Biochemist: The target is a DUF4926 domain-containing protein from Entotheonella, possibly just one domain of it: MMQKKPTCYDVVAVLQDVPDQGVKAGWVGTVVEVLDEDIFLVEFADTQGRTLLLPTLSGKKLLVLDALHAELTPV

The starting nanobody, numbered sequentially like the target, is: QVQLVETGGGLVQPGGSLRLSCTASGFDFEDDLMTWYRQAPGKQRELVAVISGGGGTTNYTDSVRGRFTISRDNTKNMVYLQMNSLKPEDTAVYYCNVRRSKSWGQGTQVTVSS

In silico complex, binder last:
């Protein structure tokens, strides 16, 4: 698994449940702020774009969704 | 151009309260997250509180949880930080910002003197 350190505006997937924050593995959110080397503020929104949760999460529980070969359409 | 003006700081005794205000302009205020940060002398700027565009979702750094409340009034383009049970450790310059802006206001000084 390629691990990239999250930065602001990265799209991230949650790798394991975080029950104390109401977050489940497999959720996808957006990094809002880097709080510390390993702590991130992440926004989870509904399909209408409304913010549902703004938890602070450890980077150990996050995977940056940056496809290794993301371009499927050559320029 | 994003413009941010913080007011409401001052000198207060421990256990006291202050209400900070942030006036924001130059962007679509109601669509974006707003944050309060603070910076104490010799320290890096840290997040204090965040509020969603609609105002329904908030979070706080652990050291202020239960004491500080972030709120917003989208009709006035205002964000507020109600600070209760203030401690000397809360002494800092407080800044507001919008999630996507790299511009900062001058901040407002909060001093909690024991």
């Amino acid at each position: 698994m390629m691990q990239k350190k999250p930065t602001c505006y990265d799209v991230v997937a949650v790798l394991q449940d975080v029950p104390d924050q109401g977050v489940k593995a497999g959720w996808v959110g957006t990094v809002v702020e880097v709080l510390d080397e390993d702590i991130f503020l992440v926004e989870f929104a509904d399909t209408q774009g409304r913010t549902l949760l703004l938890p602070t999460l450890s980077g150990k529980k996050l995977l940056v969704l940056d496809a290794l070969h993301a371009e499927l359409t050559p320029v | 151009q994003v413009q941010l003006v913080e007011t409401g700081g001052g000198l207060v005794q421990p256990g006291g309260s202050l209400r900070l205000s942030c006036t924001a302009s130059g962007f679509d205020f109601e669509d974006d997250l707003m944050t309060w940060y603070r910076q104490a002398p010799g320290k890096q700027r840290e997040l204090v509180a965040v509020i969603s565009g609609g105002g329904g979702t908030t979070n706080y750094t652990d050291s202020v949880r239960g004491r500080f409340t972030i709120s917003r009034d989208n009709t006035k383009n205002m964000v507020y930080l109600q600070m209760n049970s203030l401690k000397p450790e809360d002494t800092a310059v407080y800044y507001c910002n919008v999630r996507r802006s790299k511009s900062w206001g001058q901040g407002t000084q909060v001093t909690v003197s024991s």

Structural biologist: Every structure and change in binding here is computed, not measured.

Biochemist: The first trial swaps N59->L and R100->I in the binder. Which way does binding move?

Structural biologist: Sharply downward, in the prediction. N59 in CDR2 hydrogen-bonds to the target's L54 backbone, which leucine's side chain cannot do, while R100 in CDR3 only grazes target Y9. The variant has no reliable pose, so the starting design remains the incumbent.

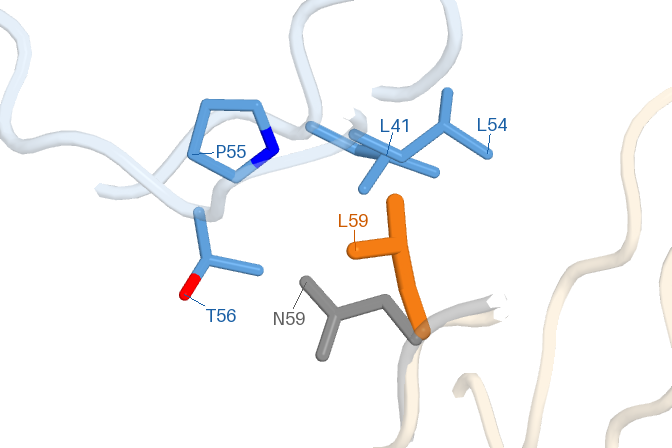
N59->L overlaid on the earlier pose near target L41 and L54, with old side chains gray, new ones orange and target residues blue. Here and below, any dashes link polar atoms that lie close in one sampled model; some don't hold up in repeat predictions, and the text doesn't count them.

Biochemist: Is V50->N with S52->F favourable?

Structural biologist: No, it is predicted to be strongly unfavourable. In CDR2, V50 rests against target L41 and L54, and S52 against T51. The variant cannot be placed confidently; an amide among leucines or a ring replacing a small serine could each be responsible.

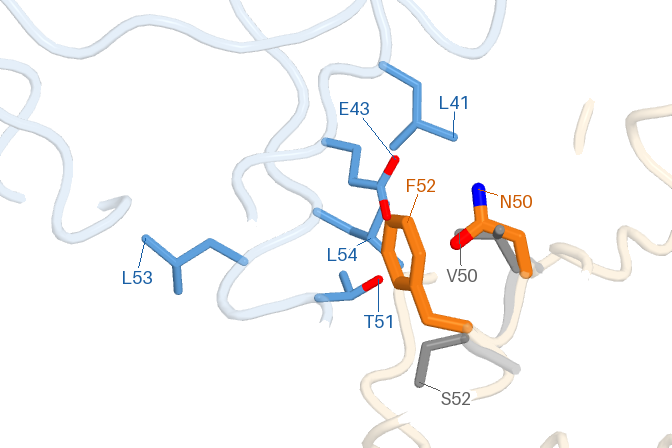
V50->N and S52->F overlaid on the earlier pose near target L41, T51 and L54.

Biochemist: Does S52->V with N59->F lose affinity?

Structural biologist: Yes, a large loss is predicted. Both positions turn hydrophobic, and the side chain that bonds to target L54 goes. Without a dependable pose, I cannot say what replaces the old contacts.

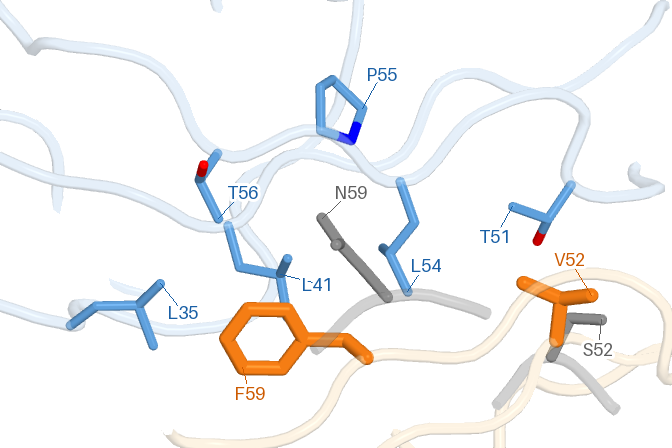
S52->V and N59->F near target L41, T51 and L54.

Biochemist: Does E30->G with R99->V enhance affinity over the incumbent?

Structural biologist: Yes, predicted affinity rises, and both swaps are kept. R99 gives up its contacts with target Y9 and its salt bridge to E43, while valine settles against V32 and E33. Binder R100 now meets Y9 and bonds through its backbone to E33, and framework Y37 shifts its packing from E33 to L35. Position 30 in CDR1 has no steady contact either way. CDR3 may sit better, but neither swap is isolated.

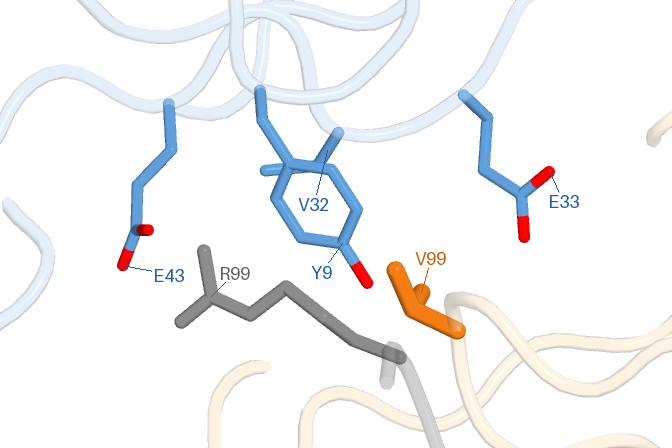
R99->V near target Y9, V32, E33 and E43.

Biochemist: Which direction does binding take with T57->V and N59->W?

Structural biologist: Upward, by prediction, making this the incumbent. In CDR2, valine keeps threonine's packing against target T51, L53 and L54 but loses the bond to T51's backbone. Tryptophan trades asparagine's hydrogen bonds to Q21 and L54 for contact with L35, L41, L54 and T56. The pose shifts: binder L33 reaches E43, framework Y37 and L47 move from L35 to E33, and V50 leaves L41. Covering the leucines plausibly outweighs the lost bonds.

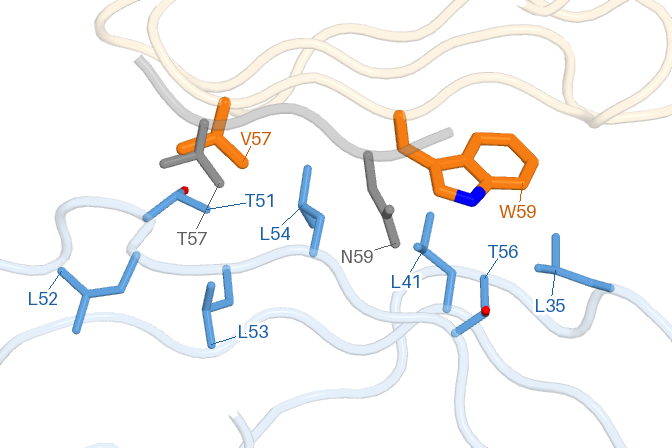
T57->V and N59->W near target L35, L41, T51, L53 and L54.

Biochemist: Are D28->I and G54->D favourable swaps in the binder?

Structural biologist: Yes, the pair is predicted to help, and both are carried forward. Neither position, in CDR1 and CDR2 respectively, touches the target steadily before or after, so the contacts don't explain the gain.

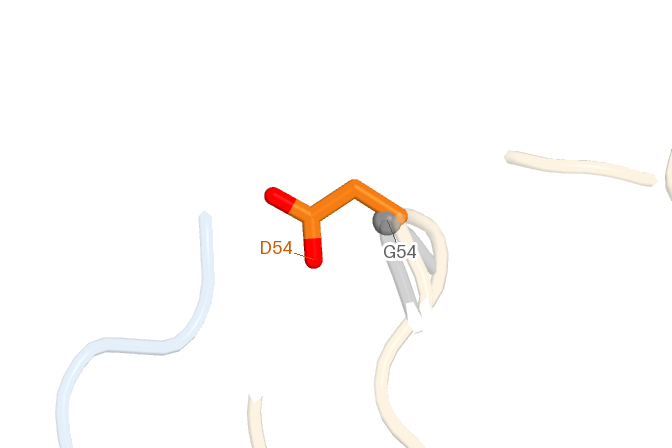
G54->D, with no target residue close enough to draw.

Biochemist: Is affinity lost with V57->L and W59->M?

Structural biologist: Yes, predicted affinity falls steeply. Leucine still meets target T51 and L53, and methionine L35 and L41, but both lose L54. Since both remain hydrophobic, I infer that shape matters too.

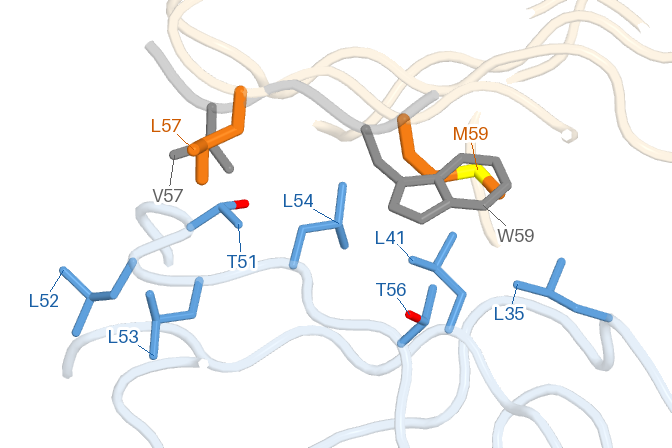
V57->L and W59->M near target L35, L41, T51, L53 and L54.

Biochemist: Does L33->P with R100->F bind more tightly than the incumbent?

Structural biologist: No, modelled binding is greatly diminished. In the incumbent, L33 in CDR1 touches target V32, E43 and T51, while R100 lies against Y9 and bonds to it through the backbone. No credible pose emerges. Proline may distort CDR1, though phenylalanine could also contribute.

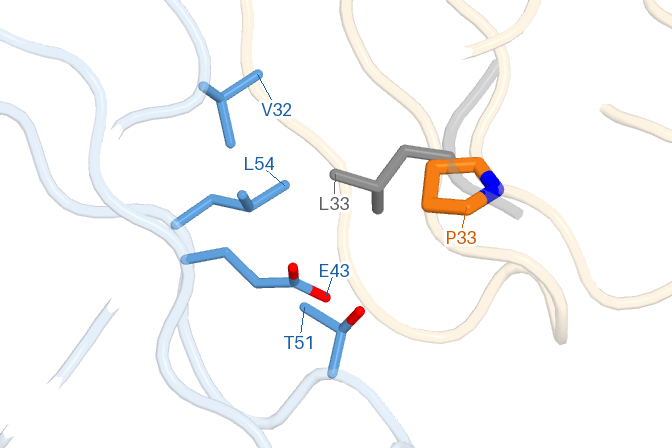
L33->P overlaid on the earlier pose near target V32, E43 and T51.

Biochemist: Where does W59->V with R100->I take binding?

Structural biologist: Far downward, in the model, with no trustworthy pose. Valine is probably too small to span target L35, L41 and L54 as tryptophan does, but the arginine beside Y9 is gone too.

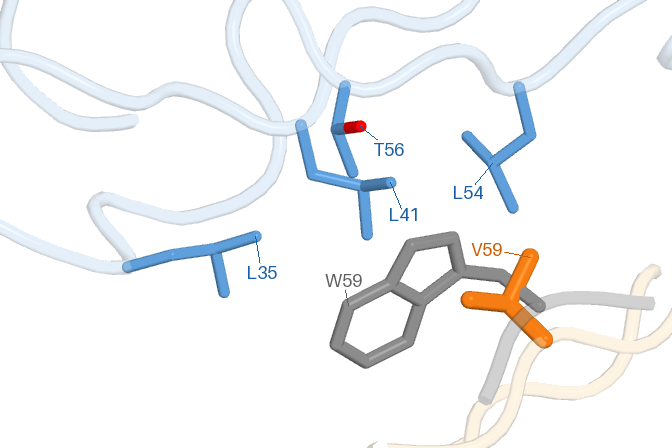
W59->V near target L35, L41 and L54.

Biochemist: Would you call V50->I with W59->P favourable?

Structural biologist: No, the prediction is heavily unfavourable, and the placement is uncertain. Isoleucine adds bulk against target L54, while proline removes the ring covering the leucines and may disturb the binder's backbone.

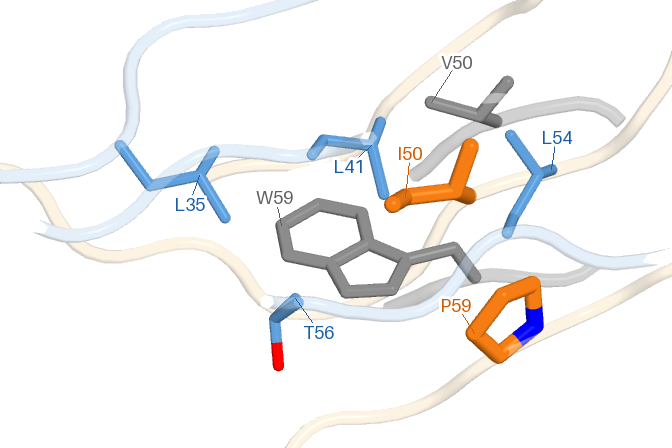
V50->I and W59->P near target L35, L41 and L54.

Biochemist: Does V57->I with W59->N cost affinity?

Structural biologist: Yes, a great deal, as computed. Isoleucine keeps valine's contacts and adds target L52, while asparagine regains the L54 backbone bond but leaves L35 and L41. Binder V50 picks up L41, and V99 moves from Y9, its partner in the incumbent, to V32. These gains apparently cannot replace the ring.

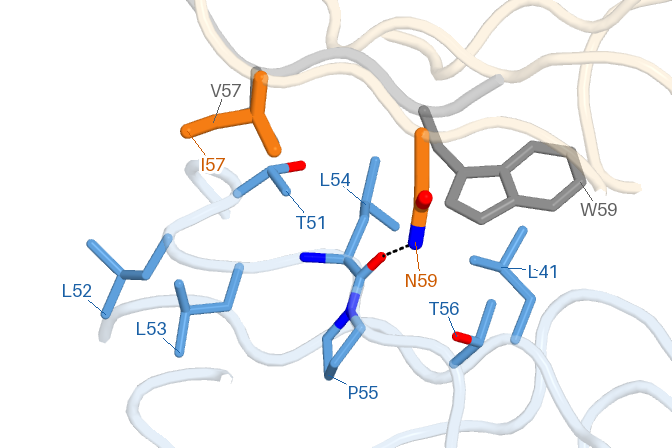
V57->I and W59->N near target L41, T51, L52 and L54.

Biochemist: Is affinity enhanced by S52->N with T58->E?

Structural biologist: No, it is predicted to diminish. Asparagine touches target T51 just as serine does, and glutamate loses threonine's faint contact with L54. Such small contact changes leave the cause unclear.

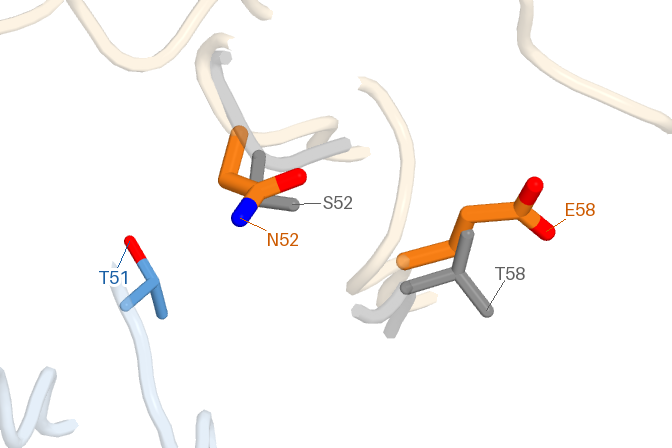
S52->N and T58->E near target T51.

Biochemist: How does binding respond to V99->L and R100->K?

Structural biologist: It deteriorates in the prediction. Leucine keeps target Y9 and adds V32, and lysine preserves both the packing and the backbone bond with Y9. No contact is lost to account for the decline.

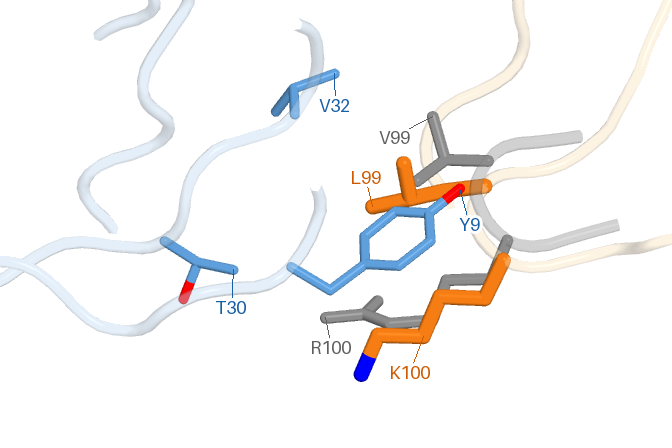
V99->L and R100->K near target Y9 and V32.

Biochemist: Is reverting with V57->T and W59->N favourable?

Structural biologist: No, it is predicted to be unfavourable. The hydrogen bonds to the target's T51 and L54 backbone return, but position 59 lets go of L35 and L41. Binder V50 gains L41 and V99 gains V32, while L47 loses E33 and R100 its bond to Y9. The drop is milder than with I57 and N59, so alongside asparagine, threonine seems preferable, perhaps for its hydroxyl.

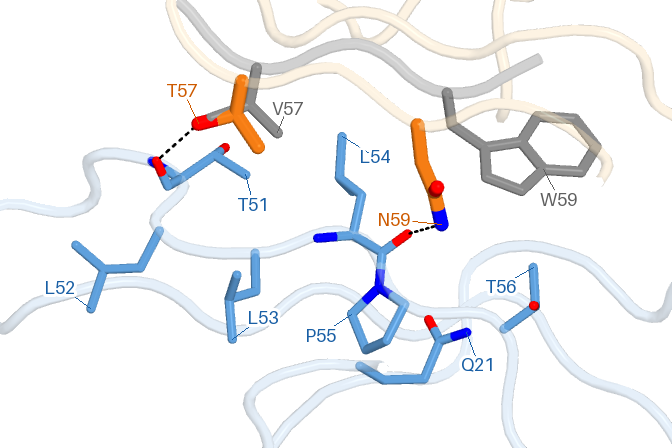
V57->T and W59->N near target T51, L53 and L54.

Biochemist: Does the variant with W59->N and V99->R lose affinity?

Structural biologist: Yes, a loss is expected. Arginine restores the salt bridge to target E43, and asparagine the L54 backbone bond. Binder V50 regains L41, but L33 loses E43 and tryptophan's packing disappears. Again, polar contacts seem not to compensate.

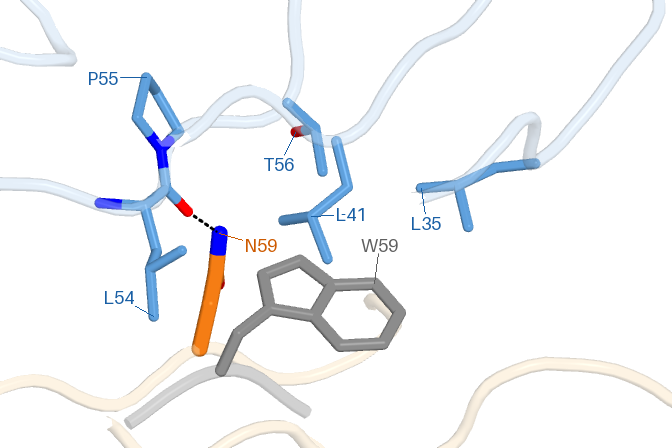
W59->N near target L35, L41 and L54.

Biochemist: Does W59->R with R100->I improve on the incumbent's affinity?

Structural biologist: No, computed affinity is far lower, and no convincing pose is found. A charge probably suits the target's leucines poorly. However, every variant with I100 lacks a reliable pose, so the swap beside Y9 is also suspect.

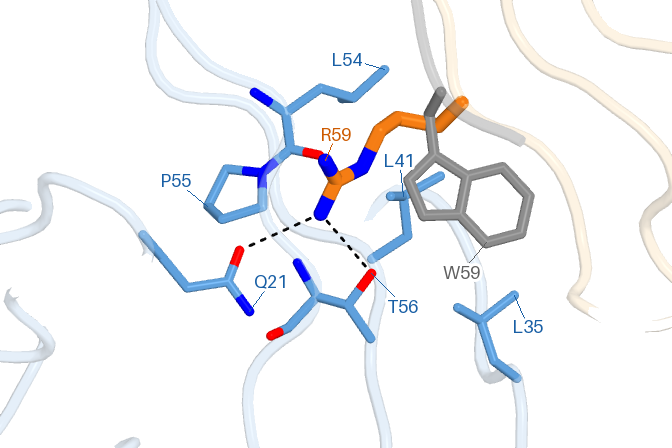
W59->R near target L35, L41 and L54.

Biochemist: Which way does binding go with L33->Y and S52->N?

Structural biologist: Steeply down, the model predicts, with the pose unresolved. Both original residues touch target T51. N52 retains a pose when paired with E58, so I suspect tyrosine crowds the space by V32 and E43, alone or together with asparagine.

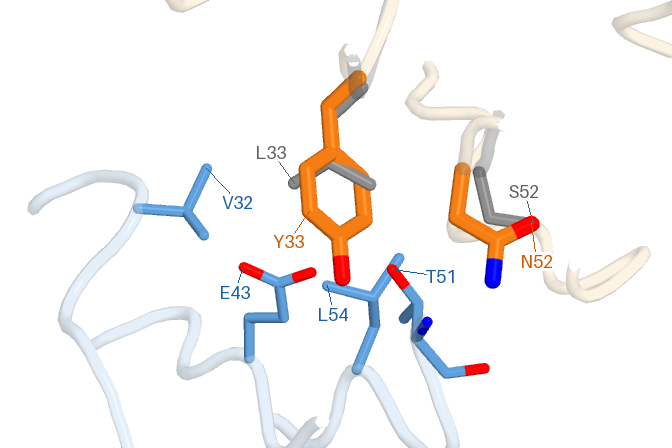
L33->Y and S52->N overlaid on the earlier pose near target V32, E43 and T51.

Biochemist: Is D32->Y with W59->N a favourable change?

Structural biologist: No, it is markedly unfavourable in the prediction. Position 32 in CDR1 makes no steady contact as either residue. Asparagine exchanges tryptophan's packing for the target L54 backbone bond, and the pose shifts: binder V50 gains L41, but L47 loses E33 and V99 loses Y9. Tyrosine's share of the decline is unclear.

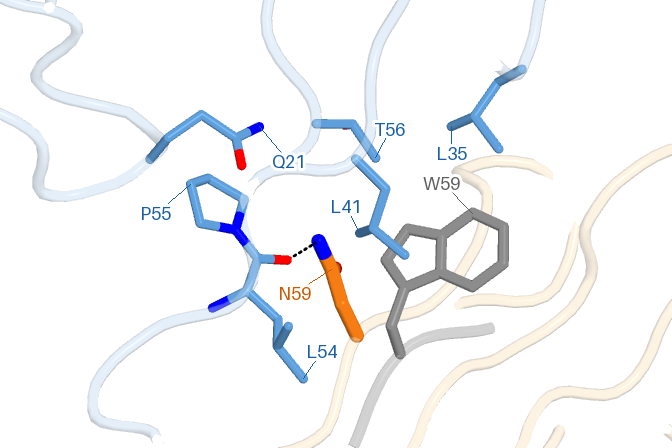
W59->N near target L35, L41 and L54.

Biochemist: Does S52->N with R100->K give up affinity?

Structural biologist: Yes, predicted affinity drops. The contacts with target T51 and Y9 survive, but binder V57 loses L53, perhaps because the larger residue at 52 nudges CDR2.

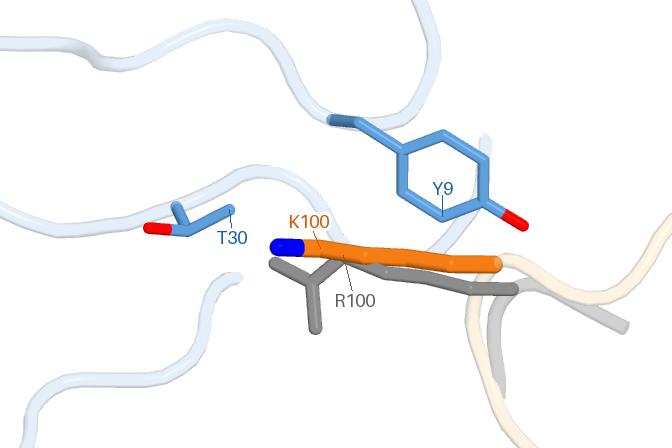
R100->K near target Y9 and T30.

Biochemist: Which design is best overall?

Structural biologist: The incumbent carrying D28->I, E30->G, G54->D, T57->V, N59->W and R99->V. It is predicted to bind far better than the start, with moderate confidence in its interface.

Its sequence is: QVQLVETGGGLVQPGGSLRLSCTASGFIFGDDLMTWYRQAPGKQRELVAVISGDGGVTWYTDSVRGRFTISRDNTKNMVYLQMNSLKPEDTAVYYCNVVRSKSWGQGTQVTVSS

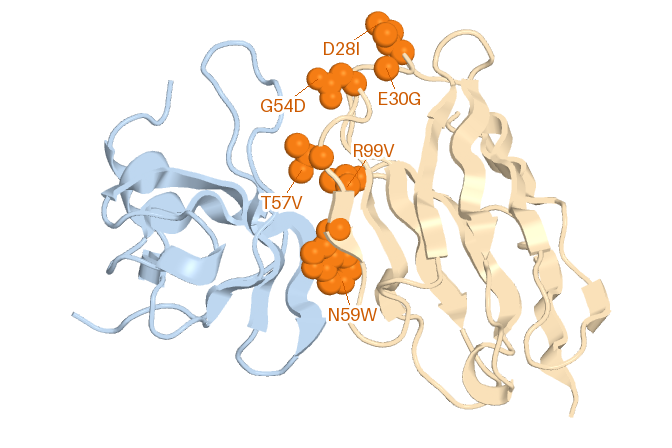
The final complex, with the target pale blue, the binder pale orange and side chains that differ from the start as orange spheres.

Biochemist: What does this target want from a binder?

Structural biologist: The predictions favour well-fitted hydrophobic cover for its leucines. That means tryptophan at binder position 59, across target L35, L41 and L54, with compact V57 against T51, L53 and L54, and V50 beside L54. Every variant replacing that tryptophan fares worse, though an aromatic residue is no guarantee, as F59 paired with V52 shows.

Around this core, they favour small S52 by target T51, aliphatic L33 by V32 and E43, and V99 with R100 at Y9. Framework Y37 hydrogen-bonds to target E33 and L47 touches E33 and L35, though neither is varied.

They disfavour extra bulk at 33, 52 and 57, proline at 33 or 59, large hydrophobic residues at 100, and trading the tryptophan's packing for hydrogen bonds. Because the swaps come in pairs, each single-position preference remains an inference.